# Side-chain swaps in a nanobody designed against DinB

The target is damage-inducible protein DinB from Chloroflexota.

Target sequence: MERMINRDGLMALYSYNAYANGLLLDTVEKLTEEQFSRRCSPSHGSVRSLLLHMLECEAFFLAQCQGQRFELEVASLPALADIRRQWRQLAEEQQGWITSLTHAGLTRQVRLELRGQELVFAVWELLLQAVVHSVHHRGELSVVCTGLGYPLPTMDIILHFIKQRGQSWPFD

Starting nanobody, numbered sequentially along the chain: QVQLQESGGGLVQPGGSLRLSCAASGSFFITSDLGWYRQPPGKQREWVATITPNERTKYADSVKGRFAISRDNAKNTVYLQMNDLKPEDTAVYYCNAARIFGESWGQGTQVTVSS

Backbone model:
């Protein structure tokens, strides 16, 4: 049996990704404009830049999976509200599209160019890359936001699963 | 997509200085690696300098210590400060914005270093 993540697994991951990004953005909303723009992200300069990087990567990989030209309309120095609006739209598109995928659709090979090199990946690998990449950067943002005085809330995926089932979180 | 427009080129004497500017319009400037390339007369285009979103810089050996790249994300502008210019720095200078999924180029600005 081929090792892959099936549609239902990807739906769980993408449902969680939207939930976690929402919690992140709620915390970021508490920052002043100076804090939002402050040079405190080791990888991308500022909280604003790192959020935009996450958004554009999620949008890029979805577009590649769909065989579409990558487009994302944001201002050159976007406000948080613009980032949140674009991400909400993207999350709906991600989940709607993944719901429509078959096994053949998930295993379809996608050729893409990264830093001038042509590489080939399955659709399910690119979908997985996008959400794992966002987990990676949410970890950086947790450290950065804590340093700014606004630690992120608990983002364990099992908390998301429990809330979807209407159960109480036993560590409250 | 990023659209790029260079300015600041011109004629300068050896030992002089120029500052090139590259104004960007469109999305994603702040997440791009930005760079300067140059094409000397009769030669292939060559890399000059790069600056990352976190402002880490790299330079070609031929310009180290003389050129400084910088970026101003609030103004969507990348700069190349060129000091102690030499005749071999004569070239058309191009700015570049690169991300993992693509790149954009400006049209170029002429720098001429002669007496």
């Amino acid at each position: 049996m081929e090792r892959m993540i099936n549609r239902d697994g990807l739906m769980a991951l993408y449902s969680y990704n939207a939930y976690a990004n929402g919690l992140l953005l709620d915390t970021v909303e508490k920052l002043t404009e100076e804090q939002f723009s402050r040079r405190c992200s080791p990888s991308h300069g500022s909280v604003r830049s790192l959020l935009l990087h996450m958004l554009e990567c999620e949008a890029f990989f979805l577009a590649q999976c769909q065989g579409q030209r990558f487009e994302l309309e944001v201002a050159s120095l976007p406000a948080l509200a613009d980032i949140r609006r674009q991400w909400r739209q993207l999350a709906e598109e991600q989940q709607g599209w993944i719901t429509s995928l078959t096994h053949a659709g998930l295993t379809r090979q996608v050729r893409l160019e990264l830093r001038g090199q042509e590489l080939v990946f399955a659709v399910w690998e690119l979908l997985l890359q996008a959400v794992v990449h966002s987990v990676h950067h949410r970890g950086e943002l947790s450290v950065v936001c804590t340093g700014l005085g606004y630690p992120l809330p608990t983002m364990d995926i099992i908390l998301h699963f429990i809330k979807q089932r209407g159960q109480s979180w036993p560590f409250d | 997509q990023v659209q790029l427009q260079e300015s600041g080129g011109g004629l300068v004497q050896p030992g002089g200085s120029l500052r090139l500017s590259c104004a960007a319009s469109g999305s994603f400037f702040i997440t791009s690696d930005l760079g300067w390339y140059r094409q000397p007369p009769g030669k292939q285009r060559e890399w000059v300098a790069t600056i990352t979103p976190n402002e880490r810089t790299k330079y070609a050996d031929s310009v180290k210590g003389r050129f400084a790249i910088s970026r101003d994300n609030a103004k969507n502008t990348v700069y190349l400060q060129m000091n102690d210019l030499k005749p071999e720095d004569t070239a058309v200078y191009y700015c570049n914005a690169a991300r993992i999924f693509g790149e954009s180029w400006g049209q170029g600005t002429q720098v001429t270093v002669s007496s």

All structures and binding outcomes here are computed predictions, not measurements.

## CDR1 and CDR3 around target E56

The first candidate, R99Y+F101M, scores below the starting design, which remains the baseline. In CDR3, R99 forms a salt bridge with target E56, whereas neutral tyrosine finds no lasting partner. Methionine keeps F101's contacts with target F60 and F70 but misses E56, and binder I100 loses a backbone hydrogen bond to target R115.

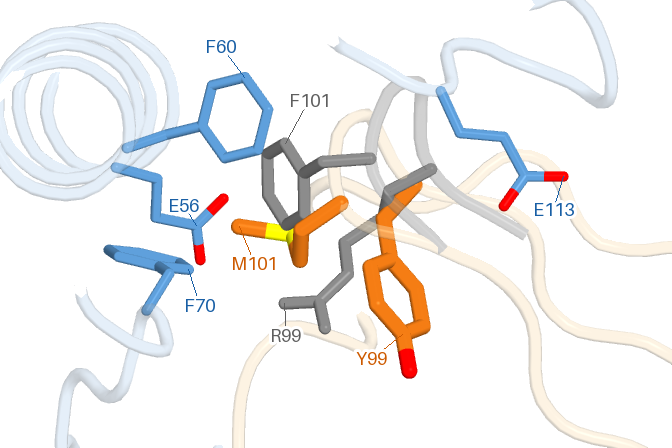
R99Y+F101M near target E56, F60 and F70, with old side chains gray, new ones orange and target residues blue. The close-ups each come from a single predicted structure, whose polar contacts are dashed; only those that persist from model to model count as bonds in the text.

With S27L+T31I+F101L, predicted affinity falls sharply. In the baseline, binder S27 hydrogen-bonds to the backbone of target L72, and binder T31 to target E56. The swaps remove both hydroxyls and an aromatic ring, but the model cannot place this candidate reliably, so its contacts are unknown.

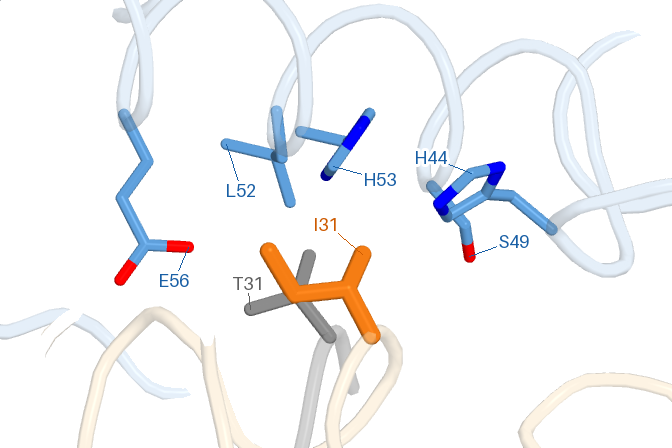
T31I beside target L52, H53 and E56.

S27I+F28Y is expected to reduce affinity. Binder F28 lies against target E56, F70 and L72, and the swaps add a hydroxyl to that ring while taking one from its neighbor. The resulting pose is too uncertain to explain the loss.

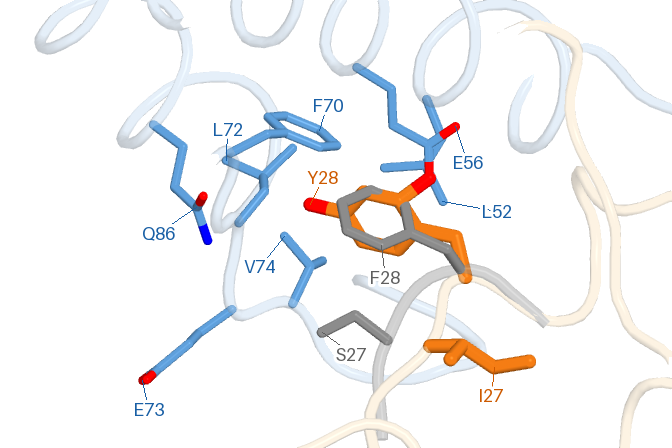
S27I+F28Y near target F70, L72 and V74.

G26F+F28L+R56P scores far below the baseline. Binder G26 only grazes target S76, and binder R56 has no regular partner. Replacing glycine or adding proline could distort the loops, though without a trustworthy pose this is conjecture.

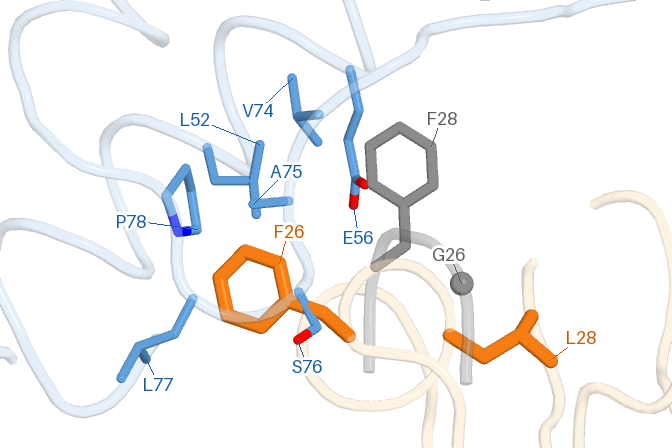
G26F+F28L laid onto the earlier design's pose, near target L52, V74 and S76.

For F28S+T52K+G102L, predicted binding is greatly improved, and all three swaps enter the baseline. Binder S28 trades the ring's packing for a hydrogen bond to target E56. Binder L102 covers target F60 and F70, where glycine offered nothing, and binder I100 gains contact with target E56 and C57. Binder position 52 has no steady contact either way. Better hydrophobic coverage by CDR3 plausibly helps, but no swap is tested alone.

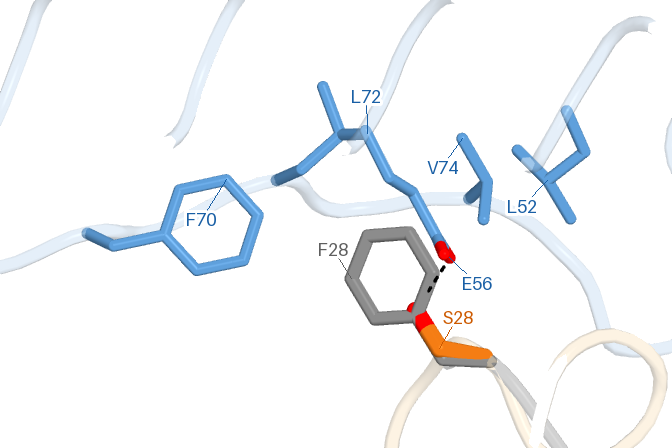
F28S near target E56, F70 and L72.

Predicted affinity rises with R56D+A98L, so both swaps are kept. Binder L98 just reaches target L114 and R115, which alanine does not, while binder position 56 stays unengaged. Such light contact does little to explain the gain.

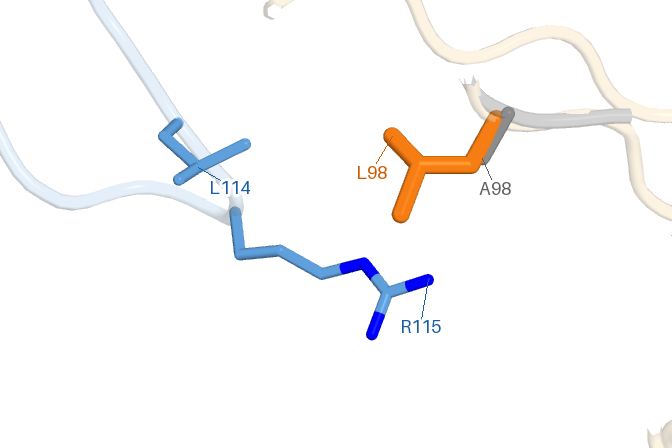
A98L beside target L114 and R115.

## CDR1 and CDR2 along target H44 to H53

I30T+P53A is expected to be a weaker binder. Binder T30 retains contact with target S49 and L52 and hydrogen-bonds to the S76 backbone, but lacks isoleucine's contact with target R48. Alanine meets target H44 as proline does. Binder S28 also loses its bond to target E56.

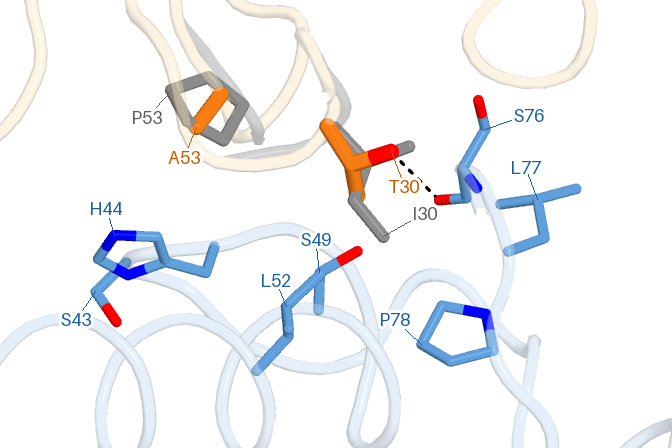
I30T+P53A near target H44, S49, L52 and S76.

With T31P+F101M, predicted binding is greatly reduced. Proline still rests against target L52 and H53 but has no hydroxyl to offer target E56. Baseline F101 now sits among target F60, F61, L112, L114 and L119, and methionine misses F61 and L119. Either loss could matter.

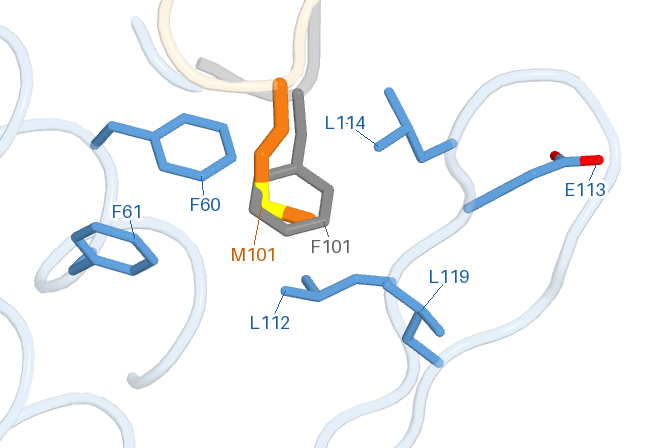
F101M among target F60, F61, L112, L114 and L119.

F29I+N54T scores above the baseline and replaces it. Binder T54 keeps the backbone hydrogen bond to target R39 and the contact with H44, exchanging target P42 for S43. Position 29 stays off the target, yet its neighbors change: binder S28 bonds to the target's S76 backbone instead of E56, and the backbone of binder I30 bonds to target S49. The gain may partly reflect a reseated CDR1.

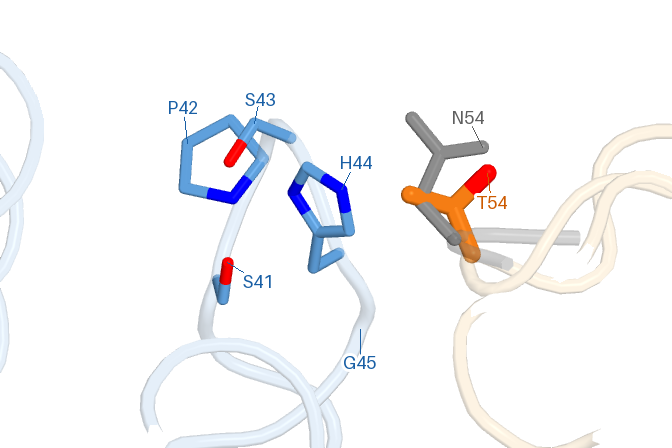
N54T beside target P42, S43 and H44.

## The target's S76 loop and F60 patch

S28D+I100L is expected to reduce affinity substantially. Ionized aspartate cannot donate a hydrogen bond as serine can, which may matter at the target's S76 backbone. Leucine changes the branching where binder I100 meets target E56, C57 and F60. No dependable pose emerges to test either idea.

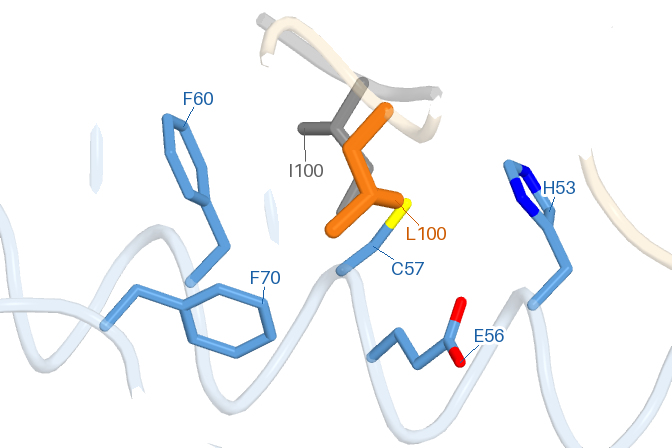
I100L near target E56, C57 and F60.

Predicted affinity falls with S28F+T54N+L102R. Binder F28 contacts target L52, L72, S76 and P78 but forfeits serine's hydrogen bond, while binder N54 regains its bond to target P42. Arginine abandons leucine's contacts with target F60 and F70 and sits close to target R69, suggesting both lost packing and charge repulsion.

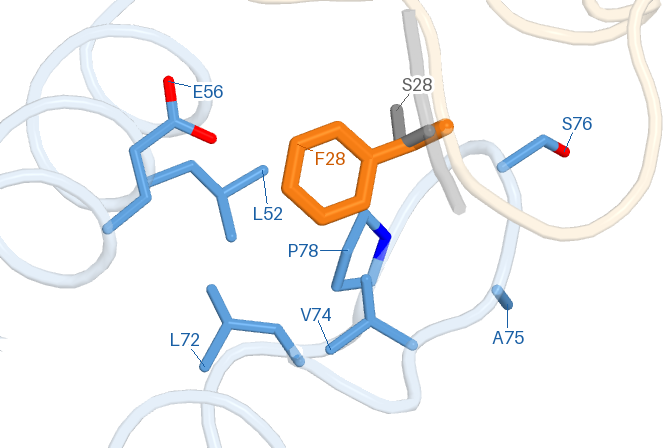
S28F among target L52, L72, S76 and P78.

S28T+R99I+F101Y scores below the baseline. Threonine preserves the bond to target S76 and adds contact with V74, so the CDR3 swaps look more suspect. Isoleucine only brushes target E56, with no salt bridge, and the more polar tyrosine ring loses target L112 and L119.

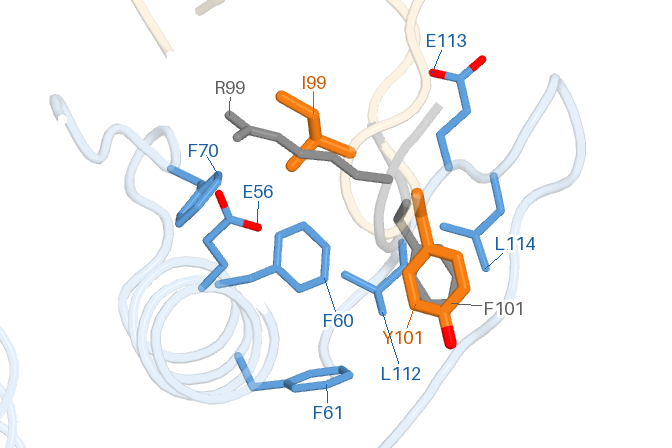
R99I+F101Y near target E56, F60, F61 and L114.

## Polar contacts at target E56 and H44

T31Q+T54M is expected to be a much weaker binder. Glutamine hydrogen-bonds to both target H53 and E56, though it lacks threonine's packing against E56. Methionine leaves target S43 and H44 for R39, S41 and G45, dropping the backbone bond to R39. Binder F101 also loses target L112 and L119, so the longer side chains may disturb the overall fit.

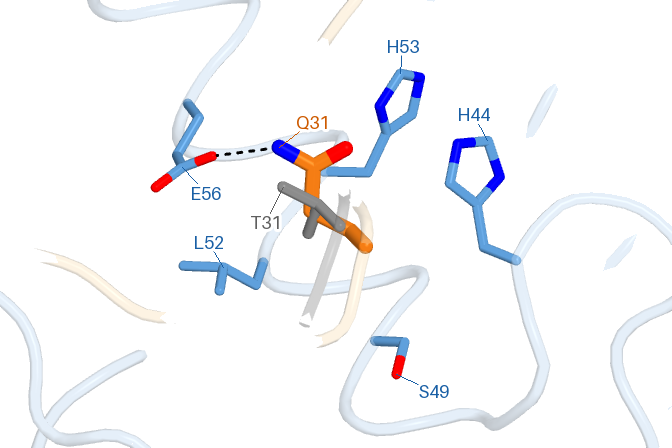
T31Q beside target S49, H53 and E56.

Predicted binding is reduced by T54D+R99N. Aspartate retains the backbone bond to target R39 but no longer leans on S43 and H44. Asparagine replaces the salt bridge to target E56 with a hydrogen bond, probably a poorer match for a carboxylate.

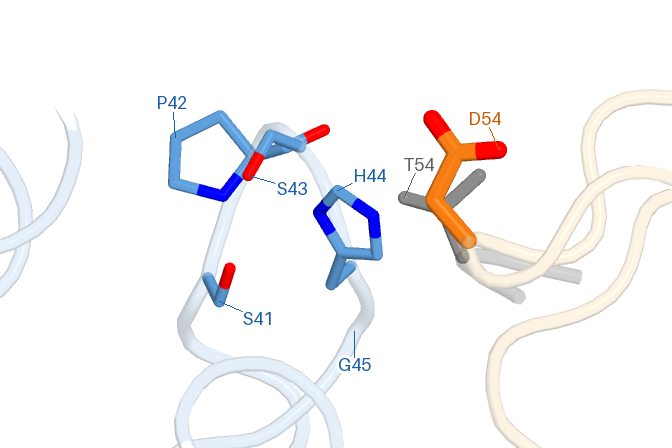
T54D beside target S43 and H44.

## Hydrophobic contacts of CDR1 and CDR3

L98T+I100V leaves predicted binding essentially unchanged and is not adopted. Valine, branched like isoleucine, meets the same target residues: E56, C57 and F60. Threonine gives up leucine's faint contacts. Binder F101 loses target L112 and L119 here too, so that loss alone seems insufficient to explain the earlier drops.

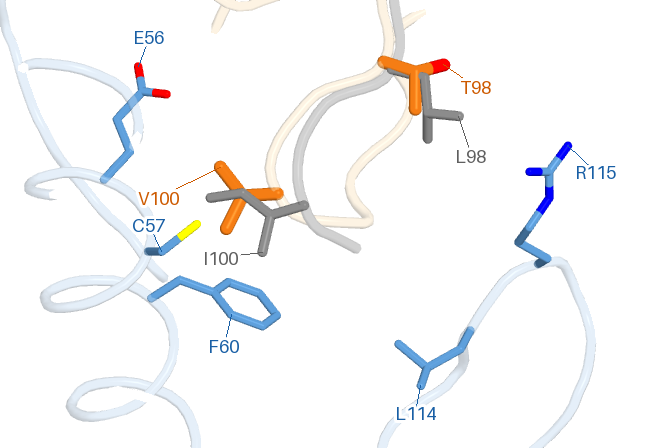
L98T+I100V near target C57, F60, L114 and R115.

S28F+I30L+T31L scores far below the baseline. Binder L30 exchanges target L52 for L77, and binder L31 touches the same residues as threonine. However, CDR1 loses its hydrogen bonds to target S49, E56, L72 and S76, and nonpolar contact apparently cannot make up for them.

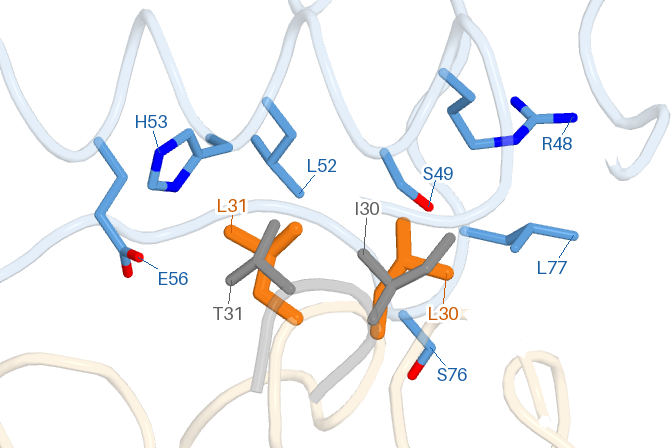
I30L+T31L near target S49, L52, E56 and L77.

Predicted affinity holds about level with S27Y+I30L, and the baseline stays. Tyrosine loses serine's bond to target L72 and finds no replacement. Leucine keeps isoleucine's contacts with target R48, S49 and L52, including the backbone bond, and adds target L77. Both swaps may be tolerated, or their effects may cancel.

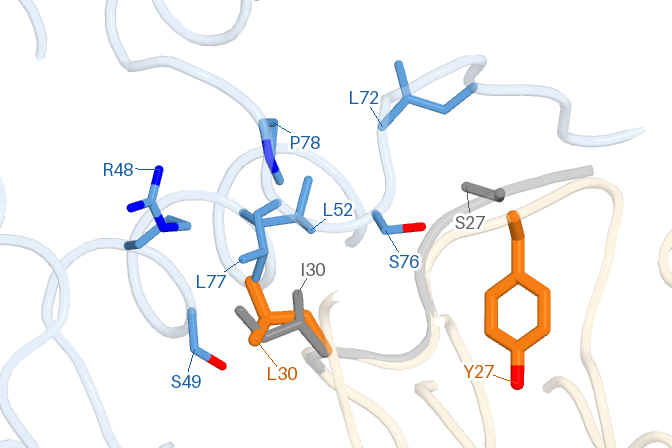
S27Y+I30L near target R48, L52, L72 and L77.

With S27M+R99E+F101I, predicted affinity falls steeply. Glutamate puts a negative charge beside target E56, likely turning arginine's attraction into repulsion. Methionine loses the bond to target L72, and isoleucine falls short of target F61 and L119, which phenylalanine reaches.

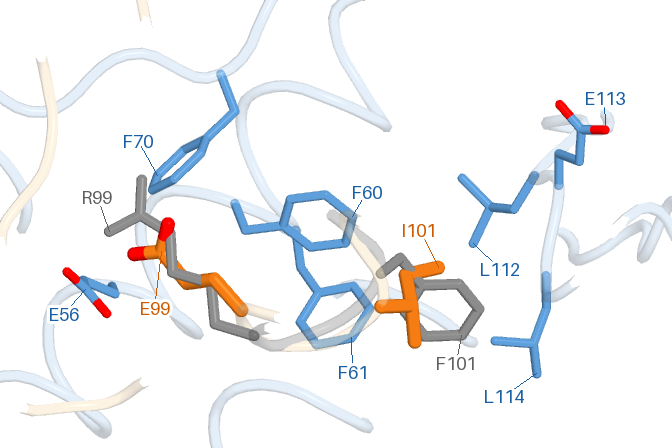
R99E+F101I near target E56, F60, F61 and L114.

## The whole interface

The best design carries F28S+F29I+T52K+N54T+R56D+A98L+G102L. It has a confidently modelled interface and is expected to be a much stronger binder than the starting nanobody.

Final sequence: QVQLQESGGGLVQPGGSLRLSCAASGSSIITSDLGWYRQPPGKQREWVATIKPTEDTKYADSVKGRFAISRDNAKNTVYLQMNDLKPEDTAVYYCNALRIFLESWGQGTQVTVSS

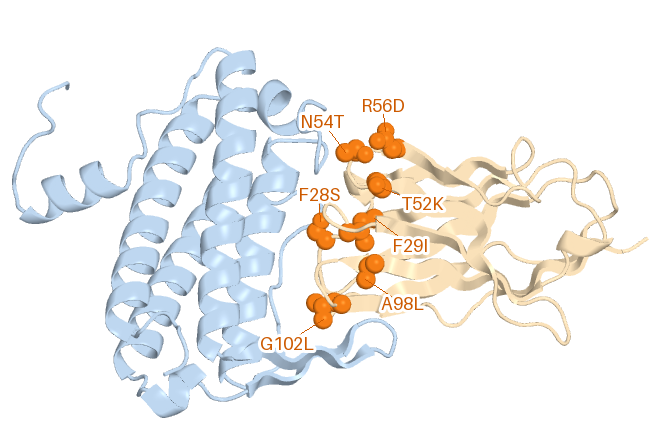
The final complex, with the target pale blue, the binder pale orange and side chains that differ from the start as orange spheres.

Because every candidate combines swaps, preferences at single positions are inferences. In CDR3, the predictions favor a positive R99 facing target E56, followed by a hydrophobic run: isoleucine or valine at 100, phenylalanine at 101 among the target's F60, F61 and nearby leucines, and leucine at 102 over target F60 and F70.

In CDR1 they favor small hydroxyl-bearing residues, S28 for the target's S76 backbone and T31 for target E56, with isoleucine or leucine at 30. In CDR2, compact P53 and T54 suit the target's H44 loop. Binder E55 and E103 form salt bridges with target R39 and R115, respectively, though neither is varied.

The predictions argue against bulk at binder position 28, a neutral or acidic residue at 99, a positive charge at 102, and replacing T31 or F101.